Interviewer: The target is the ChsH2 rubredoxin-like zinc ribbon domain-containing protein: MNRSGPIRIPFRYAAGETGSRFLVALRDDQRILGSRCTTCERVQCPASSFCPHCGGATPETVDVQPEGNLVSWTEIPGRGVYGLVRLEGADTALLHRLLGPSTTWAIGLRVRARFAEERTGSVCDIEGFEAMEGGRP

The starting nanobody, numbered sequentially like the target, is: EVQLVESGGGLVQPGGSLRLSCAASGGSIDLLIMGWFRQAPGKEREFVAAIIVLFGETAYADSVKGRFTISADNSKNTAYLQMNSLKPEDTAVYYCAKMDYFFPSDWGQGTLVTVSS

Structure prediction before any mutation:
Amino acid sequence: MNRSGPIRIPFRYAAGETGSRFLVALRDDQRILGSRCTTCERVQCPASSFCPHCGGATPETVDVQPEGNLVSWTEIPGRGVYGLVRLEGADTALLHRLLGPSTTWAIGLRVRARFAEERTGSVCDIEGFEAMEGGRP
Amino acid sequence: EVQLVESGGGLVQPGGSLRLSCAASGGSIDLLIMGWFRQAPGKEREFVAAIIVLFGETAYADSVKGRFTISADNSKNTAYLQMNSLKPEDTAVYYCAKMDYFFPSDWGQGTLVTVSS
Repeated sequence: MNRSGPIRIPFRYAAGETGSRFLVALRDDQRILGSRCTTCERVQCPASSFCPHCGGATPETVDVQPEGNLVSWTEIPGRGVYGLVRLEGADTALLHRLLGPSTTWAIGLRVRARFAEERTGSVCDIEGFEAMEGGRP
Repeated sequence: EVQLVESGGGLVQPGGSLRLSCAASGGSIDLLIMGWFRQAPGKEREFVAAIIVLFGETAYADSVKGRFTISADNSKNTAYLQMNSLKPEDTAVYYCAKMDYFFPSDWGQGTLVTVSS
């Protein structure tokens, strides 16, 4: 198995049904899915088979927007810039690569997903998040 | 390939405390979401807690919120679960997991926690 790259999860083994729906929607339709908890009604993104807020079931998938706000960010020397992004429609933040130099980023900055041109059914089908035009906090 | 080894389980009385450890090898946990899950006899494995290691952001199942604390120590490549105010219903095998965004993808062998008077 290749040791490089931040995400190396095999589609069929790690995702389960909910995760498979997320990865297929991302790969085929450039759609980002969340899941709604039947108990607390919060939406997790990425879609998950369990609610991290209350532990309840999350059988319903819902679309979230491919844009949102940067909640937090950091640079890892030699490995790039990473952030927590809360997408519109989601109640959780998504960890992903940020595209651009570390001088770009501020908490609250508007960001959008950049989708990879060639998609393989992994979270890297989002290449990363980039600052939106006019996205200063 | 990341390997996870849990430790710290045991027998404890109700109201007691235990700290579980999950040592990782074969890769750094700093870009990972680390989780704890548990499985009581005859039940499905259920979520307990998770941490986005890089940012220290945590999530908890309602049943453990306020009693359990997940943490990570990047210098030791280890995640922890501090369990306080333990109840008999916390009795389970506890599993550490590496989470690739959505789902646990690598599991430890599990460590048994028994809460009994």

Designer: All structures and binding effects here are computed, and would need experiments to confirm them.

Interviewer: The first round is S28G/L31I, in CDR1. What do the old residues touch?

Designer: Ser28 grazes the target's Arg79, and Leu31 rests against its Ile76, Arg79 and Tyr82. Predicted affinity is much lower, with no reliable binding pose. Isoleucine branches nearer the backbone and may fit poorly, while glycine may loosen the loop. The starting design stays.

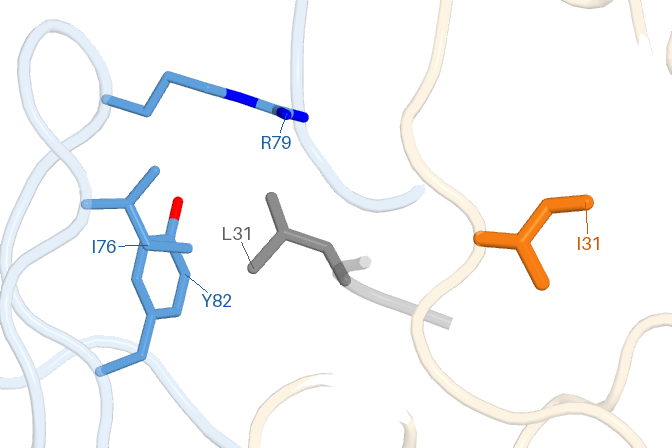
L31I laid onto the starting pose beside Ile76, Arg79 and Tyr82, with the old side chain gray, the new one orange and target residues blue. Here and below, any dashes link polar atoms that lie close in one sampled model; some don't hold up in repeat predictions, and the text doesn't count them.

Interviewer: What about L31E/F103V?

Designer: Leu31 has those same neighbors, and Phe103, in CDR3, lies on the target's Gly19. The pair underperforms in silico and is dropped. Its placement is uncertain, but glutamate may suit a largely nonpolar patch poorly despite the nearby arginine, and valine offers less surface.

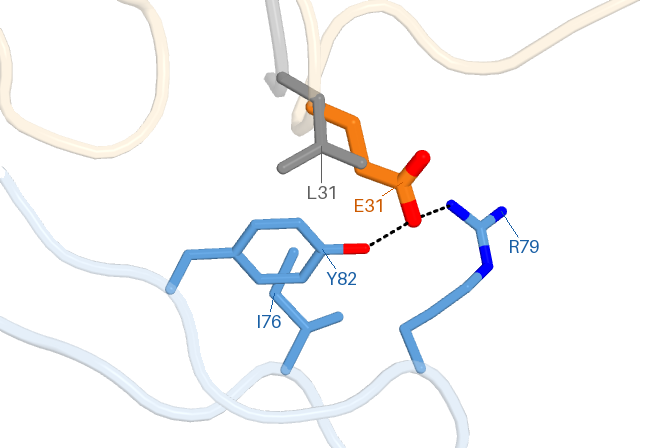
L31E beside the target's Ile76, Arg79 and Tyr82.

Interviewer: And F55Y alone, in CDR2?

Designer: Phe55 nestles among the target's Ser72, Trp73, Thr74, Gly83, Leu84 and Leu95, all on strands. Tyrosine is predicted to weaken binding greatly, leaving no dependable pose, so Phe55 stays. Only a hydroxyl is added, which suggests a snug site with little room for it.

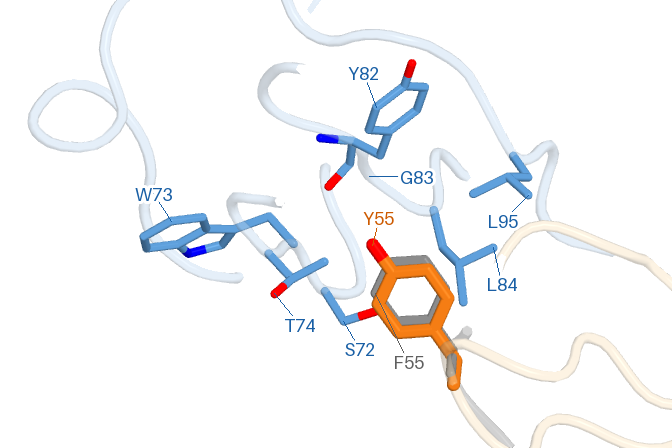
F55Y among the target's strand residues, including Trp73, Leu84 and Leu95.

Interviewer: How does L31W/F103Y do?

Designer: This replaces the leucine beside the target's Ile76, Arg79 and Tyr82, and the phenylalanine over its Gly19. It is a far poorer predicted binder and is set aside. No clear pose emerges; extra bulk at either position could be responsible.

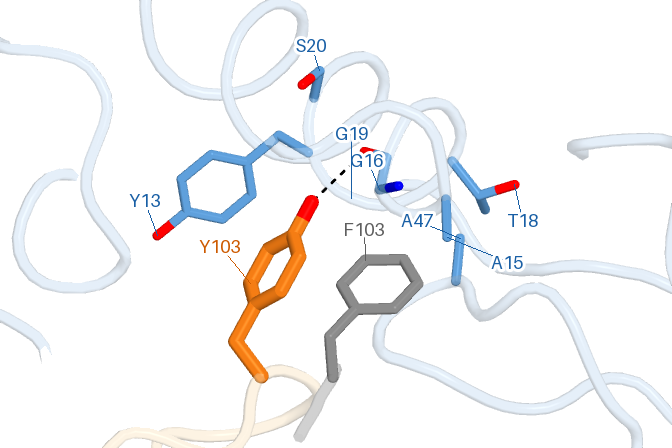
F103Y near the target's Ala15, Gly19 and Ala47.

Interviewer: Next is F55Y/S105H.

Designer: Phe55 occupies its site on the strands, while Ser105, in CDR3, has no lasting contact. Predicted binding is much weaker, without a trustworthy pose, and neither swap is kept. Tyrosine alone has a similar effect, so we learn little about histidine.

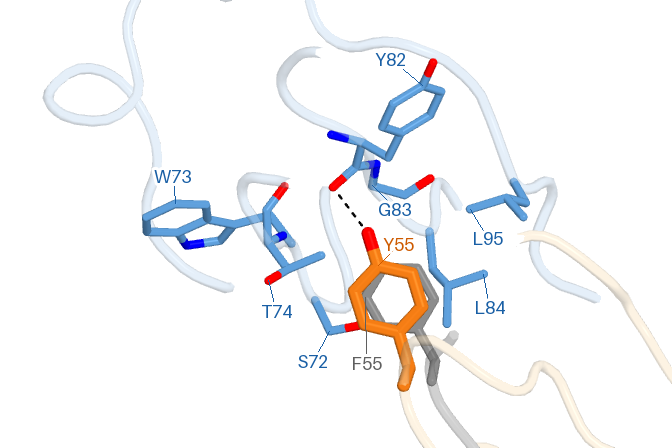
F55Y beside the target's Ser72, Trp73, Leu84 and Leu95.

Interviewer: What happens with F55V?

Designer: It removes the ring lying between the target's Trp73, Leu84 and Leu95. The variant underperforms badly in silico and cannot be placed reliably. Valine is nonpolar but probably too short to fill the site. The starting design remains the running best.

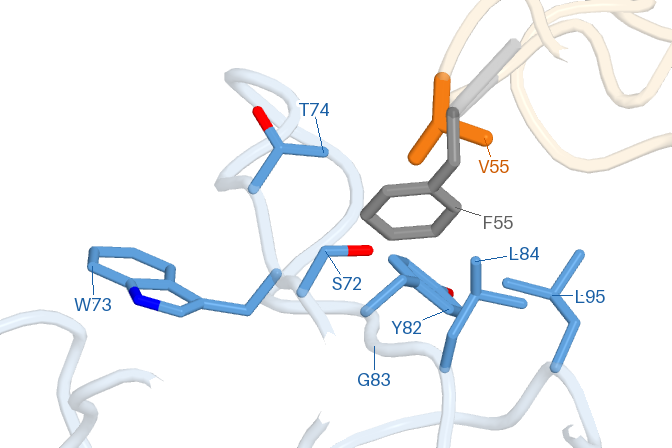
F55V beside the target's Trp73, Leu84 and Leu95.

Interviewer: And Y101G/F102W, in CDR3?

Designer: Tyr101 contacts the target's Pro46, Leu94, Leu95 and Val123, and hydrogen-bonds to the Leu95 backbone. Phe102 touches Pro46. Predicted affinity is much higher, making this the running best. Gly101 only brushes Pro46, but Trp102 lies against the target's Phe50 and Pro52 and forms a backbone hydrogen bond with Ser48. Glycine may give the loop freedom to seat the larger ring, though the two effects cannot be separated.

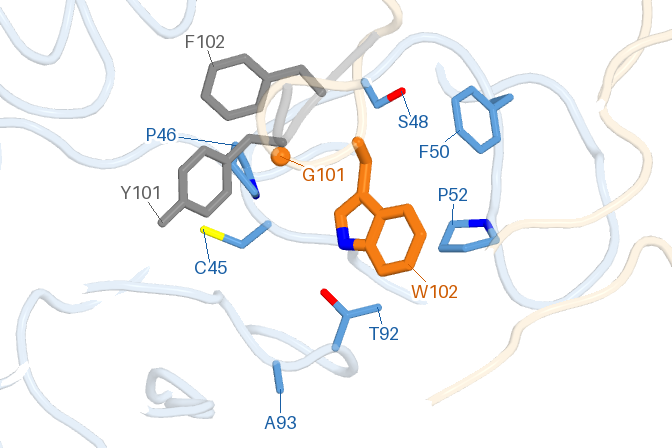
F102W, made with Y101G, near the target's Pro46, Ser48, Phe50 and Pro52.

Interviewer: From there, what does F55M/W102Y do?

Designer: It changes both the ring on the target's strands and the new tryptophan against its Phe50 and Pro52. The pair is predicted to weaken binding sharply and is discarded. No pose is convincing. Methionine lacks a flat face and tyrosine is smaller than tryptophan, so either could loosen the fit.

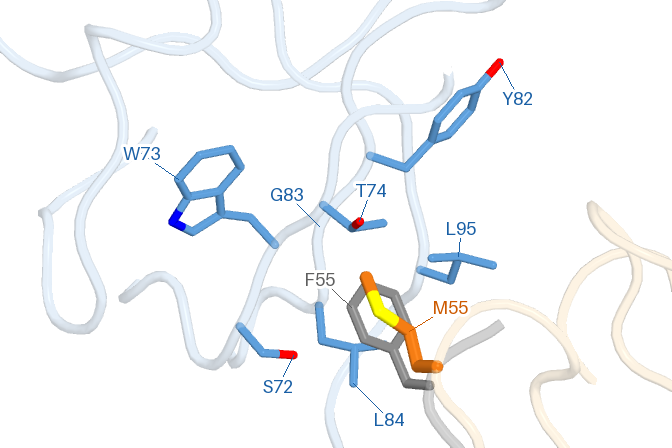
F55M among the target's Trp73, Leu84 and Leu95.

Interviewer: How about F103I/S105T?

Designer: In the running best, Phe103 meets the target's Ala15, Gly19 and Leu23, and Ser105 has no steady partner. Predicted binding is stronger, and both swaps carry forward. Ile103 sits against the target's Ala15, Phe22, Leu23 and Pro46, while Thr105 skims Ala14. The binder's Trp102, Pro104 and Trp107 gain hydrogen bonds to the backbones of the target's Ala93, Ala15 and Ala14, respectively. The pair seems to settle CDR3 against the target's helical surface.

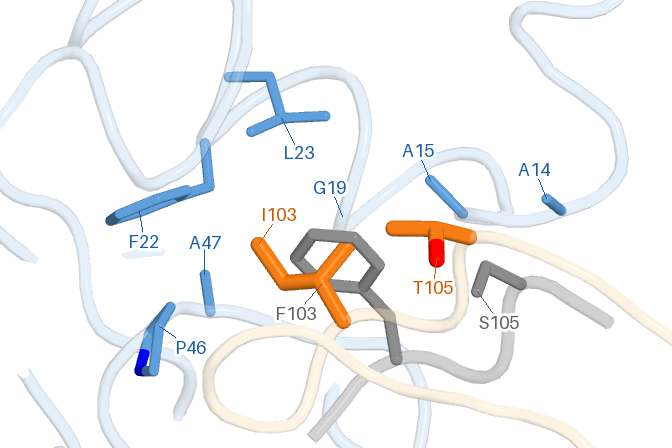
F103I/S105T near the target's Ala14, Ala15, Phe22, Leu23 and Pro46.

Interviewer: What comes of F55M/G101F?

Designer: Phe55 still fills its strand site, and Gly101 lightly touches the target's Pro46 and Leu94. This is a much poorer predicted binder, so the running best stands. Met55 retains the target's Ser72, Trp73 and Leu84 but misses Thr74, Gly83 and Leu95. Phe101 reaches the target's Leu94, Leu95, His96 and Val123, yet the binder's Asp100, Trp102 and Ile103 lose their links to Val123, Ala93 and Pro46, respectively. The ring may gain its contacts by displacing its neighbors, though methionine could also explain the decline.

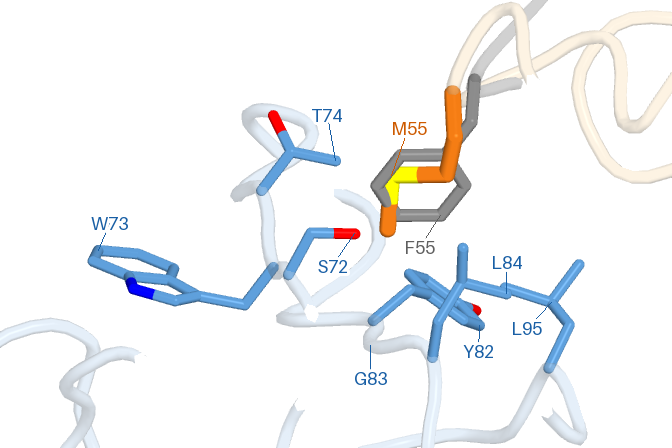
F55M beside the target's Ser72, Trp73, Thr74, Leu84 and Leu95.

Interviewer: And L32S/E57V?

Designer: Leu32, in CDR1, makes no regular contact, and Glu57, in CDR2, just grazes the target's Leu84. The pair outperforms the running best in silico and replaces it. Ser32 remains out of contact and Val57 still only grazes Leu84, so contacts do not explain the gain. Removing a charge beside a leucine might help.

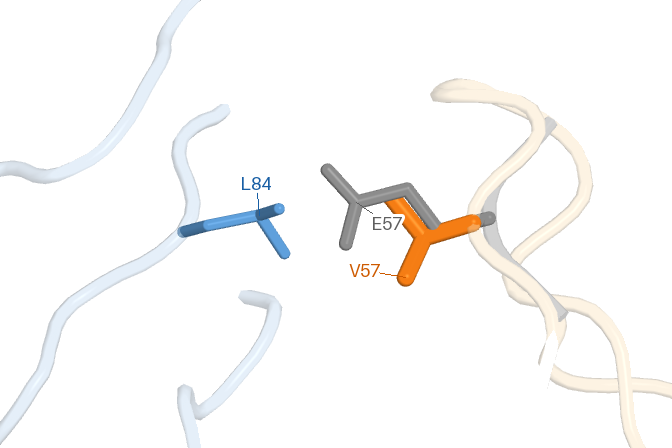
E57V next to the target's Leu84.

Interviewer: What about I52L/D100Q?

Designer: Ile52, in CDR2, leans on the target's Leu84, and Asp100, in CDR3, on its Val123. Predicted affinity is far lower, and both swaps are left behind. Leu52 adds the target's Leu95 and Gln100 keeps Val123, but the binder's Trp102 loses its contact with Pro46 and its hydrogen bond to Ala93. Either swap may be unseating the tryptophan.

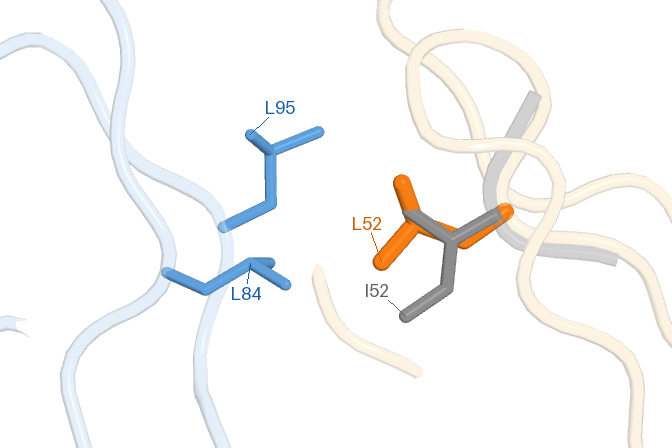
I52L beside the target's Leu84 and Leu95.

Interviewer: How does D30Q/L54F fare?

Designer: Asp30, in CDR1, forms a salt bridge with the target's Arg79. Leu54, in CDR2, contacts its Thr74, Ile76 and Tyr82. Predicted binding is much weaker, so nothing carries forward. Neutral Gln30 touches Ile76 instead, and Phe54 loses Tyr82. The binder's Leu31 also leaves Arg79, and Pro104 loses its backbone bond to Ala15. The missing charge pair and the bulkier ring are both plausible causes.

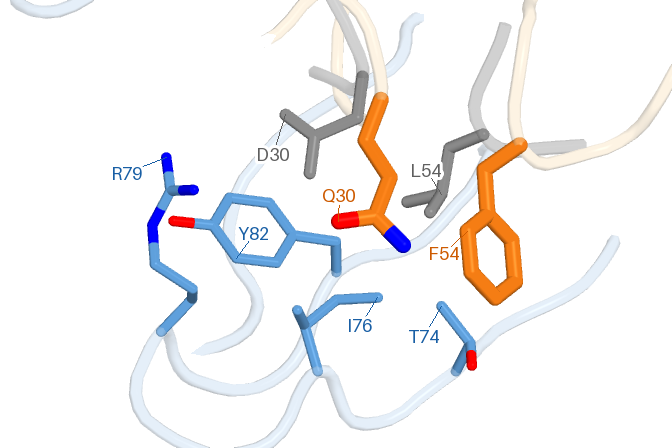
D30Q/L54F near the target's Thr74, Ile76, Arg79 and Tyr82.

Interviewer: And D30A/I103P?

Designer: Asp30 pairs with the target's Arg79, while Ile103 rests on its Ala15, Gly19, Phe22 and Pro46. The variant underperforms heavily in silico and is dropped. No reliable pose remains. Alanine cannot form the salt bridge, and proline just before the binder's Pro104 may distort CDR3.

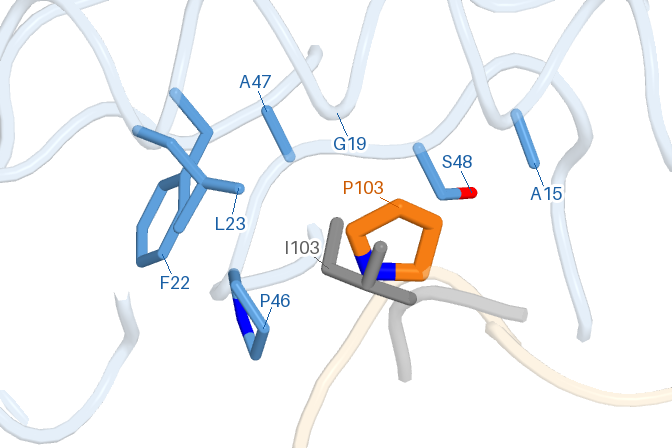
I103P near the target's Ala15, Gly19, Phe22 and Pro46.

Interviewer: What does I33T do?

Designer: Ile33, in CDR1, has no persistent contact with the target. The swap is predicted to strengthen binding and joins the running best. Thr33 stays out of contact too. However, the binder's Trp102 trades its hydrogen bond to the target's Ala93 for one to Thr92, which it also rests against, and Pro104 settles onto Ala15. The effect looks indirect, perhaps through how CDR3 is supported.

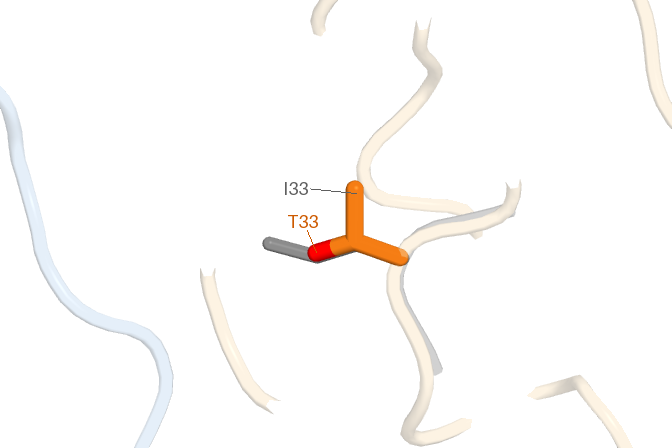
I33T, with no target residue close enough to be drawn.

Interviewer: And I103E/P104M?

Designer: Ile103 contacts the target's Ala15, Gly19, Phe22, Leu23 and Pro46. Pro104 lies on Ala15 and shares a backbone hydrogen bond with it. Predicted affinity is much lower, and the pair is not kept. The pose shifts and neither new residue holds a contact. The binder's Trp102 leaves the target's Phe50 and Pro52 for Phe22, and Asp100 loses Val123. A charge probably suits this nonpolar patch poorly, and losing proline may relax the loop.

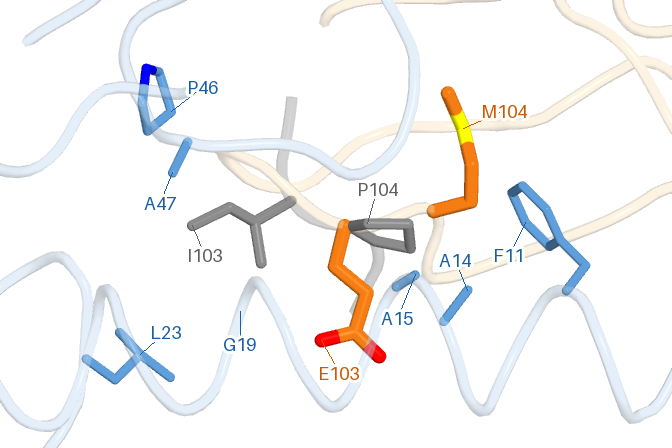
I103E/P104M near the target's Ala14, Ala15, Gly19, Leu23 and Pro46.

Interviewer: Which design is best overall?

Designer: The one carrying L32S/I33T/E57V/Y101G/F102W/F103I/S105T. It is a far better predicted binder than the start, with a confidently modelled interface: EVQLVESGGGLVQPGGSLRLSCAASGGSIDLSTMGWFRQAPGKEREFVAAIIVLFGVTAYADSVKGRFTISADNSKNTAYLQMNSLKPEDTAVYYCAKMDGWIPTDWGQGTLVTVSS

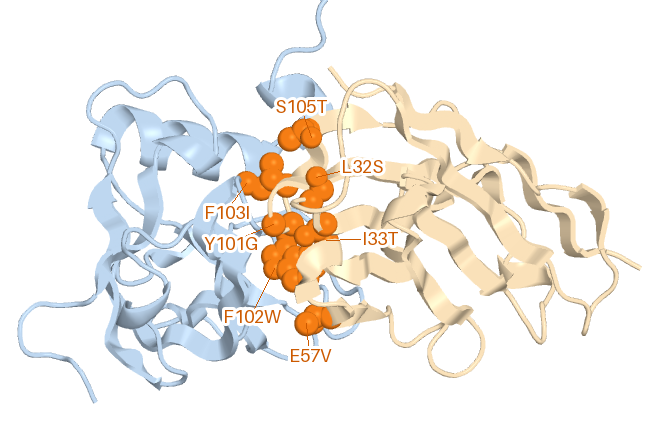
The final complex, with the target pale blue, the binder pale orange and side chains that differ from the start as orange spheres.

Interviewer: So what does this target want from a binder?

Designer: The predictions favor closely fitted nonpolar side chains. The clearest case is the binder's Phe55 on the target's strands, flanked by Ile52 and Leu54. Nearby, they favor keeping Leu31 and an acidic Asp30 facing the target's Arg79, although those were only changed in pairs.

In CDR3, they favor glycine at 101, tryptophan at 102 against the target's Phe50, Pro52 and Thr92, and isoleucine at 103 against its helical surface. The binder's Pro104 and Trp107 add hydrogen bonds to the backbone there. Its framework Phe37 and Phe47 meet the target's Phe50, while Asp62 and Lys65 bond to the backbone of Cys54 and His53, though none of these framework residues was varied. Threonine at 33 is favored without touching the target.

The predictions argue against tyrosine or valine at binder position 55. Less certainly, because the swaps were paired, they disfavor methionine there, a charge or proline at 103, and losing the salt bridge. Added contacts also deserve caution when they come at the expense of the neighboring CDR3 residues.